Our target is a carrier domain-containing protein from Chitinophaga, and the sequence shown may be just one domain of it. Carrier domains are small helical proteins that hold a growing chemical chain on a flexible arm attached to a conserved serine.

The target sequence: MIDTQKFLQEFKEQYVDGEATGMTMDSEFKKFPSWDSLTAISLLAEIKYRYNVDIEEDELNGCSRVADVYHLIEKKIAHA

The binder is a 78-residue minibinder, a small bundle of helices. The starting sequence: SSIGLDLAIKKRIKELAPLAFEAEVAGKDPIPLLFEILSLISKIEDPEITKEGFEIMFEAKPKIKAYRKAQRAAGAAQ

Co-folded model of the target and the binder:
């Protein structure tokens, strides 16, 4: 089981410092100021590194809230 | 894959990482290079060499992030 506080902190770290302040599991992560293609690939790489899970760019684009990404990772771990 | 092949892949990652930053600074898209790096990391079999590949990628990230932050601040001031 993934620790949600650690996951949220790791998620926020992919953004530019100070631009993910106030992000929660319910936040729409693509609406934060430093969301861009670099943030997207940084998330994919971090997730692969930490959880050994491959998330396709289209799968990430289908998520809207931070919690959606959390649940997608859990689903992939369960089916690994 | 042998240790020799894994080390060659790591060497390729080390070559590509600065090119991604150079592309960003030149106004070109760094993302294909970053995806190529991630693809190369996935081909490494030795877990320690895999970890080193990720470390190279993660060292490049703060430089590109800082550059984009500066560029956005400059654009907003326009």
């Amino acid at each position: 089981m993934i620790d949600t506080q650690k996951f949220l902190q790791e998620f926020k770290e992919q953004y530019v410092d100070g631009e993910a302040t106030g992000m929660t599991m319910d936040s729409e992560f693509k609406k934060f100021p430093s969301w861009d293609s670099l943030t997207a690939i940084s998330l994919l790489a971090e997730i692969k590194y930490r959880y050994n899970v491959d998330i396709e760019e289209d799968e990430l684009n289908g998520c809207s809230r931070v919690a959606d990404v959390y649940h997608l990772i859990e689903k992939k771990i369960a089916h690994a | 894959s042998s240790i020799g092949l894994d080390l060659a892949i790591k060497k390729r990652i080390k070559e590509l990482a600065p090119l991604a930053f150079e592309a960003e600074v030149a106004g070109k898209d760094p993302i294909p290079l970053l995806f190529e790096i991630l693809s190369l990391i996935s081909k490494i079999e030795d877990p320690e060499i895999t970890k080193e590949g990720f470390e190279i990628m993660f060292e490049a990230k703060p430089k590109i992030k800082a550059y984009r932050k500066a560029q956005r601040a400059a654009g907003a001031a326009q």

Let me walk you around the site. On the target, the centre is a helical stretch running from S37 to Y49. It offers greasy side chains, L38, I41, L44 and A45, with the more polar S42, K48 and Y49 among them. Around it sit Q14 and E57, also helical, and the acidic loop residues E19 and D36. So we have a nonpolar middle with charge at the edges.

The binder meets it with two helices. From helix 2, I31 touches the target's S37, L34 and F35 reach I41, and L38 rests against A45. F35 also contacts L44 and E57. From helix 3, F54, M57 and F58 cover the A45 end, with M57 reaching I41 as well. I64 meets the target's L38. K61 and K65 form hydrogen bonds around the target's E13 and Q14, while R68 pairs with D36 and R72 with E19.

Keep one caution in mind: the structures are predicted, and every effect I describe comes from a model's scoring of the interface, not from an experiment. Each substitution is tried on the running best, the strongest design so far by that prediction.

### Step 1: K51P

We begin on binder helix 3 with K51P. The substitution is predicted to be tolerated: the modelled interface holds level, and the running best stays as it is.

K51 makes only marginal contact with the target's Y49, and P51 makes no lasting contact at all. With so little to lose, a neutral result is plausible. The binder does shift in the model, though. F35 picks up S37 and the target's L38 but loses L44, while I31 loses S37 and L34 loses I41. The contacts alone don't tell us how these changes balance.

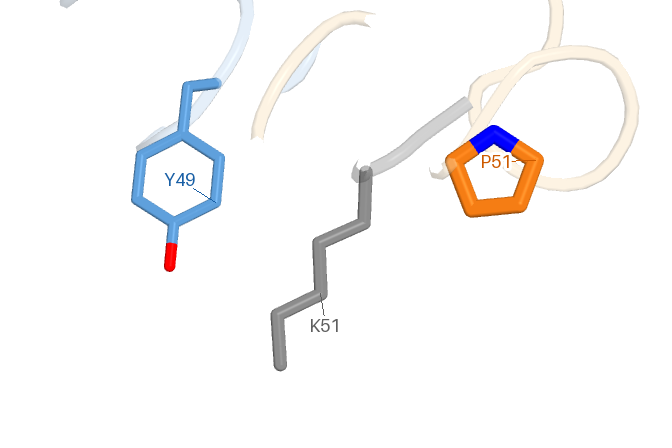
Close-up of K51P, with the old side chain in gray, the new one in orange and the target's Y49 in blue. In every panel, a dashed line is a polar contact in that particular model; a bond that most other predictions lack is treated as absent in the text.

### Step 2: L34F/R72A

Two substitutions come together here: L34F on helix 2 and R72A on helix 3. The modelled interface neither gains nor loses appreciably, so neither is carried forward.

L34 sits against the target's I41. F34 keeps that contact and adds the target's L38, as a larger nonpolar side chain can. Meanwhile, A72 has no charge, so the salt bridge between R72 and E19 disappears. F35 also loses L44 and E57. Perhaps gains and losses offset each other, but the pair cannot tell us what either substitution does alone.

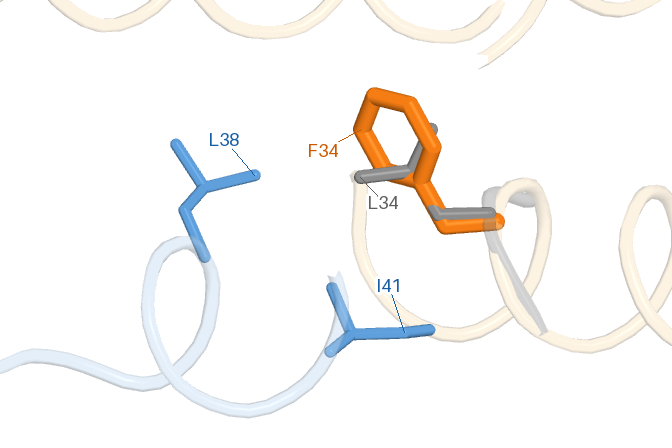
Close-up of L34F, with the target's L38 and I41.

### Step 3: I9M

Now helix 1, with I9M. It is predicted to be tolerated, with no real change, and the running best stands.

Neither I9 nor M9 has a steady contact with the target. This exchanges one nonpolar side chain for another away from the interface, which probably explains the flat result.

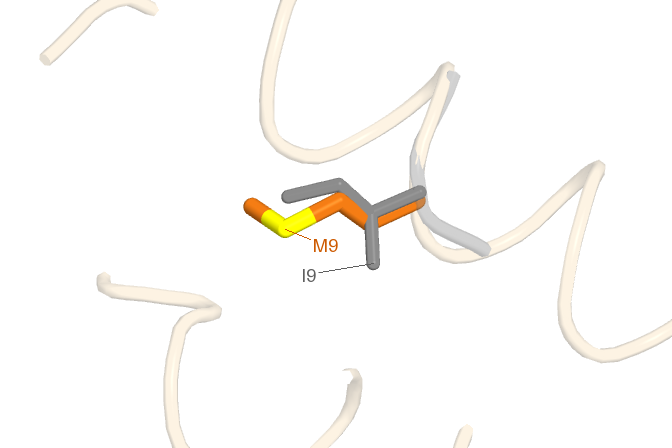
Close-up of I9M, with no target residue near enough to be drawn.

### Step 4: L38P

Back to helix 2, and L38P. This one is predicted to be severely damaging: the modelled interface deteriorates by a large margin, and the substitution is dropped.

In the running best, the binder's L38 lies against A45, in the nonpolar middle of the site. With P38, the model no longer commits to a binding arrangement, so its new contacts can't be read. Proline fits poorly inside a helix, and disruption of helix 2 is a likely reason for the loss.

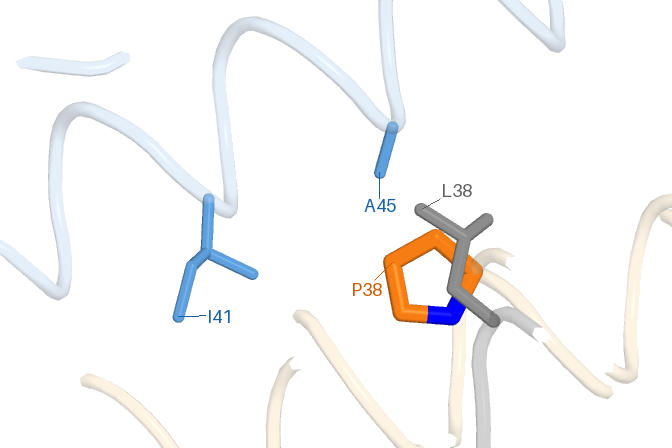
Close-up of L38P, with the target's I41 and A45.

### Step 5: L38E/I64V

The same position returns, this time with a partner: L38E on helix 2 and I64V on helix 3. Again the modelled interface deteriorates greatly, and the running best is kept.

L38 contacts A45, and I64 contacts the target's own L38. The variant has no trustworthy placement, so we can't say what E38 or V64 touches. A negative charge facing nonpolar surface is a reasonable suspect. I64V is the milder exchange, but it isn't tested separately, so its share remains open.

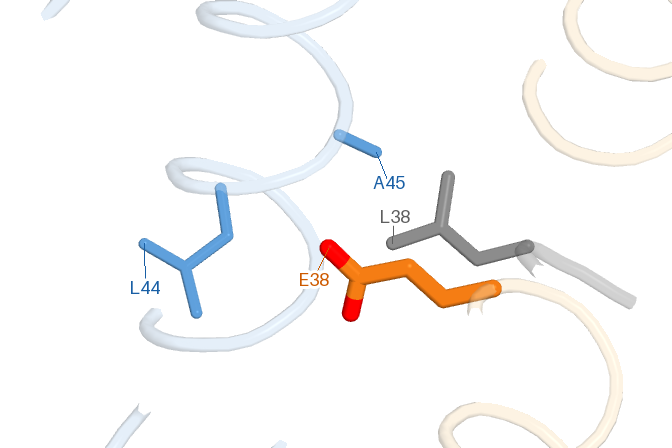
Close-up of L38E, with the target's L44 and A45.

### Step 6: F54N/R72Y

Both substitutions are on helix 3: F54N and R72Y. Together they are predicted to be damaging, a plain loss, and neither is carried forward.

F54 spreads over A45, K48 and Y49, while R72 pairs with the acidic E19. The changes replace an aromatic ring with a small polar group, and a positive charge with a neutral ring. Either could hurt, and the prediction for the variant is too uncertain to show which contacts survive. The blame stays shared.

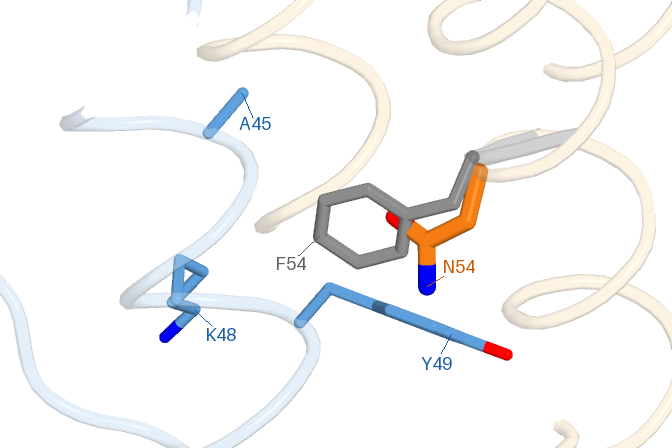
Close-up of F54N laid onto the earlier design's pose, with the target's A45, K48 and Y49.

### Step 7: L38Q/F58M

Next, L38Q on helix 2 joins F58M on helix 3. The modelled interface deteriorates sharply, and the running best doesn't move.

Before the change, L38 contacts A45, and F58 contacts A45 and Y49. Afterwards, the model gives no reliable placement. Glutamine is uncharged but still polar, so it may suit this nonpolar patch poorly. F58M removes an aromatic ring at the same time, and this pair can't separate the two effects.

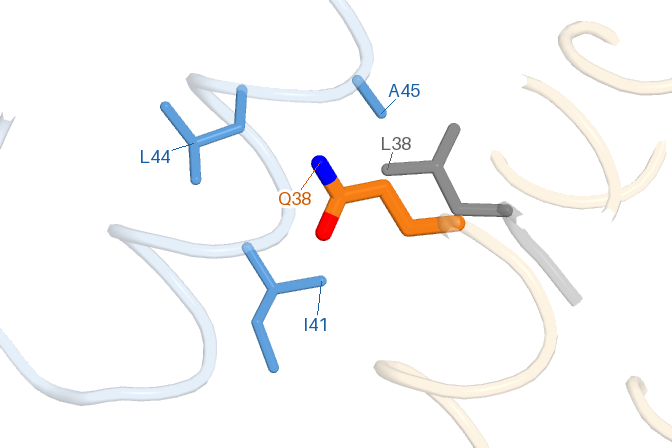
Close-up of L38Q, with the target's I41, L44 and A45.

### Step 8: F58I

Here F58I stands alone. It is predicted to be damaging, by a clear but not extreme amount, and F58 stays.

F58 lies against A45 and Y49. Isoleucine is nonpolar too, so greasiness by itself doesn't seem to be enough here. The missing aromatic ring, which can rest against Y49, is a likely reason. The variant's own contacts are too uncertain to confirm it.

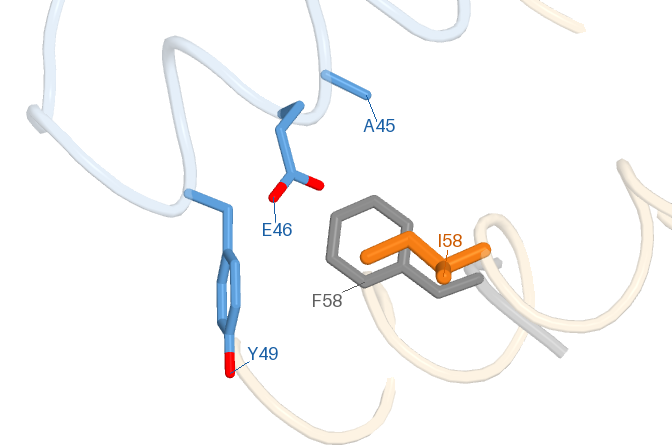
Close-up of F58I, with the target's A45, E46 and Y49.

### Step 9: F35W/M57F

This step pairs F35W on helix 2 with M57F on helix 3. The modelled interface improves plainly, and both substitutions enter the running best.

The contact partners don't change. W35 still meets I41, L44 and E57, as F35 did, and F57 still meets I41 and A45, as M57 did. What changes is the side chains: a larger aromatic at 35 and a new aromatic at 57. Fuller cover of the nonpolar surface may help, but the two arrive together, so neither can claim the gain.

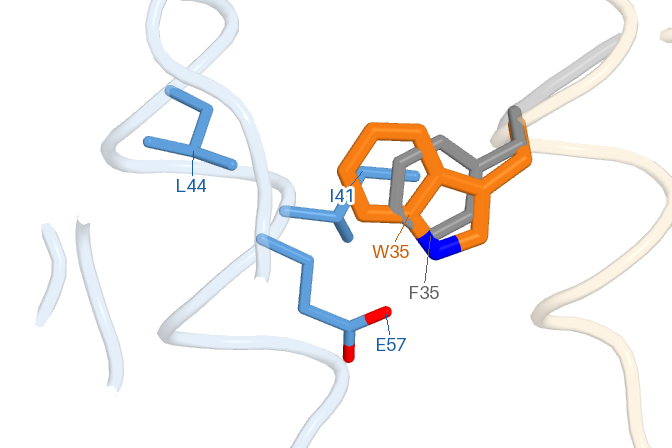
Close-up of F35W, with the target's I41, L44 and E57.

### Step 10: K65A

On the new running best, we turn to K65A in helix 3. It is predicted to be advantageous, a plain improvement, and A65 is carried forward.

This may look odd, because K65 appears busy. It hydrogen-bonds to the backbone of Q14 and lies against V16 and the target's L38. A65 only grazes L38. Nearby, K61 trades its hydrogen bond with the Q14 side chain for one to the Q14 backbone. Perhaps a small nonpolar residue sits more easily beside V16 and L38 than a long charged one. The contact count alone would not have predicted this gain.

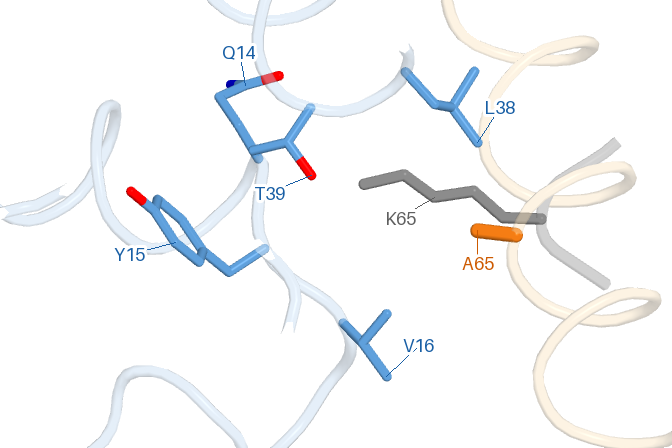
Close-up of K65A, with the target's Q14, Y15, V16, L38 and T39.

### Step 11: A66R

One position along, A66R. The modelled interface is essentially unchanged, so the running best keeps A66.

Neither A66 nor R66 holds a steady contact with the target. A positive charge could in principle favour the acidic loops, but here it finds no partner, which fits the neutral outcome.

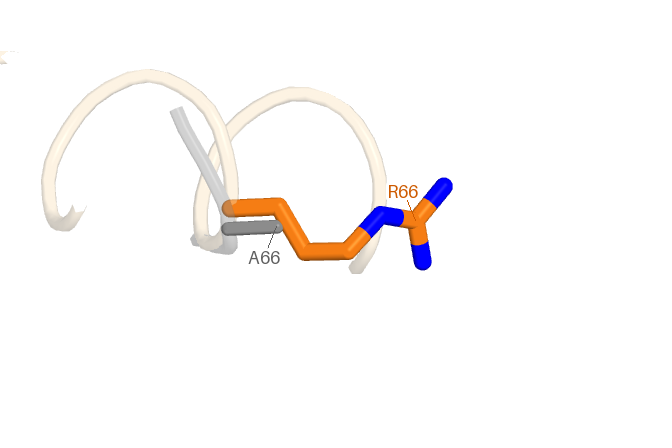
Close-up of A66R, with no target residue near enough to be drawn.

### Step 12: L19Q

L19Q takes us back to helix 1. It is predicted to be tolerated, with no meaningful shift, and it isn't adopted.

Position 19 makes no steady contact with the target before or after. Swapping a nonpolar side chain for a polar one therefore changes nothing visible at the interface.

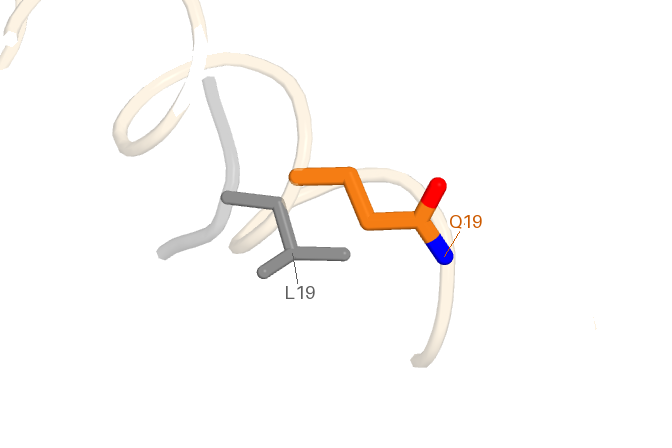
Close-up of L19Q, with no target residue near enough to be drawn.

### Step 13: I31L/A66R

A66R comes back, now alongside I31L on helix 2. The pair is predicted to be advantageous, a plain improvement, and both join the running best.

I31 touches S37 and the target's L38. L31 keeps S37 and exchanges L38 for I41, while F54 gains A45. R66 still has no steady partner. Since A66R alone was neutral, I31L is the likelier source of the gain, perhaps because its differently branched side chain reaches I41. The two could still work jointly.

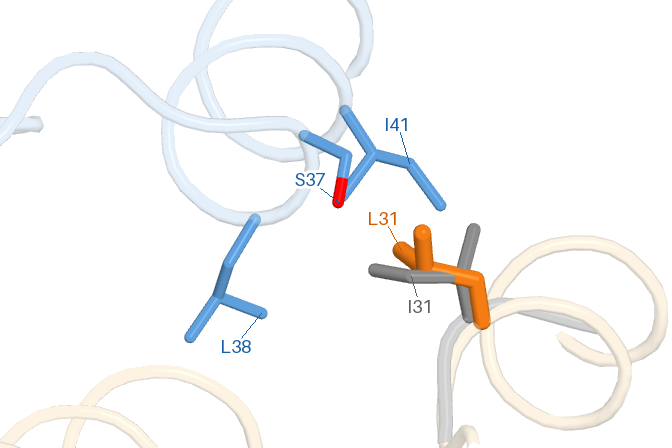
Close-up of I31L, with the target's S37, L38 and I41.

### Step 14: D46H

Now a binder loop, with D46H. The prediction stays level, and D46 remains in the running best.

Neither D46 nor H46 makes steady contact with the target. Losing the negative charge has no visible consequence at the interface, as we might expect from a residue outside it.

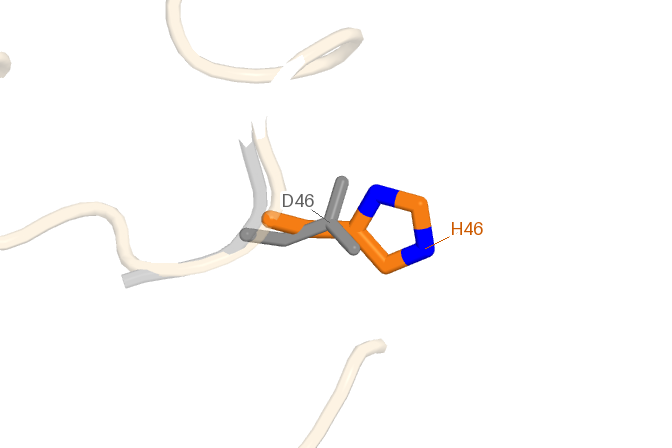
Close-up of D46H, with no target residue near enough to be drawn.

### Step 15: F54I

F54 is tested again, this time by itself, as F54I. The modelled interface deteriorates greatly, and the phenylalanine stays.

This time we can read the contacts. I54 still meets K48 and Y49 but loses A45, and L31 loses I41. The replacement is nonpolar, so the likely problem is the loss of the broad aromatic ring.

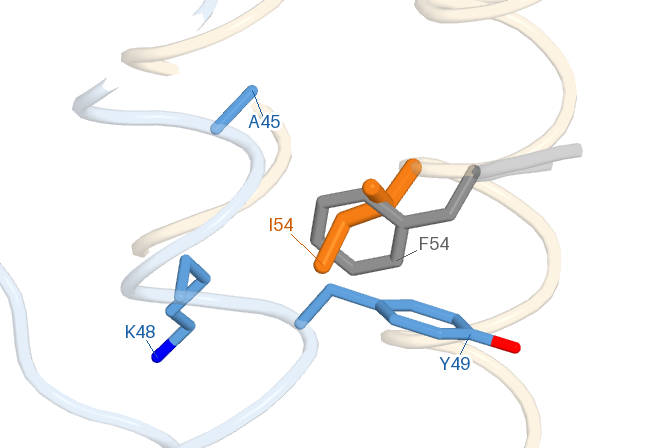
Close-up of F54I, with the target's A45, K48 and Y49.

### Step 16: L31I/A65Y

This step combines L31I, a return to the starting residue, with A65Y. Together they are predicted to be damaging, a plain loss, and the running best keeps L31 and A65.

I31 contacts L38 again instead of I41. Y65 lies firmly against V16 and L38, where A65 only grazes them. Yet F57 loses S42, and R68 loses L38. A bulky ring at 65 may disturb its neighbours, but the return to isoleucine could contribute too.

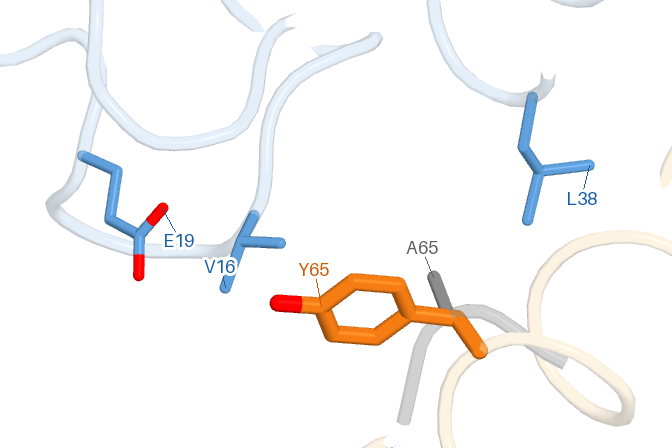
Close-up of A65Y, with the target's V16, E19 and L38.

### Step 17: K61Q

Next comes K61Q on helix 3. It is predicted to be strongly advantageous: the modelled interface improves by a large margin, and Q61 enters the running best.

K61 hydrogen-bonds to the backbone of Q14 and lies against L38 and S42. Q61 hydrogen-bonds to the backbone of L38 instead and keeps S42. Nearby, A65 gains V16 and R66 gains D17, though F54 loses A45. A neutral polar side chain may suit this spot better than a charged one, since K61 has no acidic partner here.

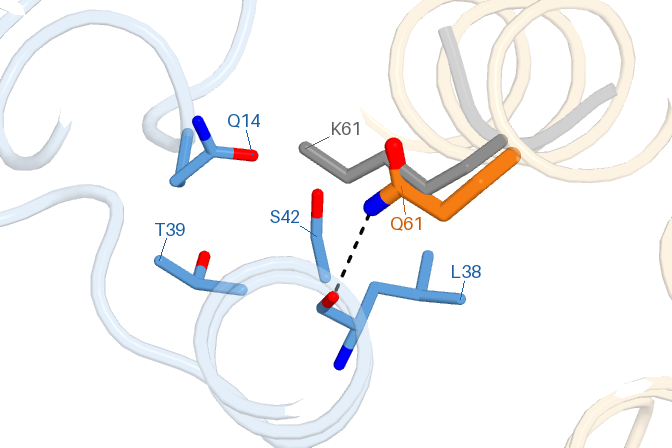
Close-up of K61Q, with the target's Q14, L38, T39 and S42.

### The overall best

The overall best is the design that now carries I31L, F35W, M57F, K61Q, K65A and A66R. Its modelled interface is far better than the starting one, and its predicted placement is confident.

The overall best sequence: SSIGLDLAIKKRIKELAPLAFEAEVAGKDPLPLLWEILSLISKIEDPEITKEGFEIFFEAQPKIARYRKAQRAAGAAQ

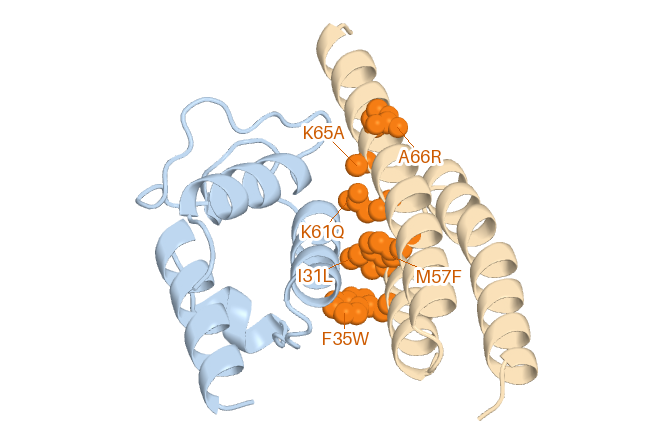
The whole complex, with the target in pale blue, the binder in pale orange and the side chains that differ from the start as orange spheres.

### What this target wants from a binder

The predictions favor a nonpolar core on binder helix 2. Position 38 is the strictest: proline alone is severely damaging, and the variants with glutamate or glutamine, each tested with a partner, fare just as badly. Keep leucine there, against I41 and A45. At 31, leucine looks better than isoleucine, though both comparisons include another substitution. Tryptophan at 35 is favored as part of a pair with F57.

On helix 3, keep aromatic rings at 54 and 58, facing the A45, K48 and Y49 end. Isoleucine fails at both, so a merely nonpolar side chain is not enough. At 61, choose neutral, polar glutamine over lysine. At 65, stay small: alanine beats lysine, and tyrosine does poorly in its one combined test.

Around the edge, positive charge matches the target's acidic residues. In the overall best, R68 and R72 pair with D36, K69 pairs with D17 and E19, and R66 lies near D17. Treat this as a lead, not a rule: R68 and K69 are never varied, R72 changes only in pairs, and A66R alone is neutral.

Finally, positions 9, 19 and 46 lie away from the interface and tolerate the changes tried. What to avoid is clearer: a helix breaker or polar group at 38, the loss of a ring at 54 or 58, and bulk at 65 without a separate test.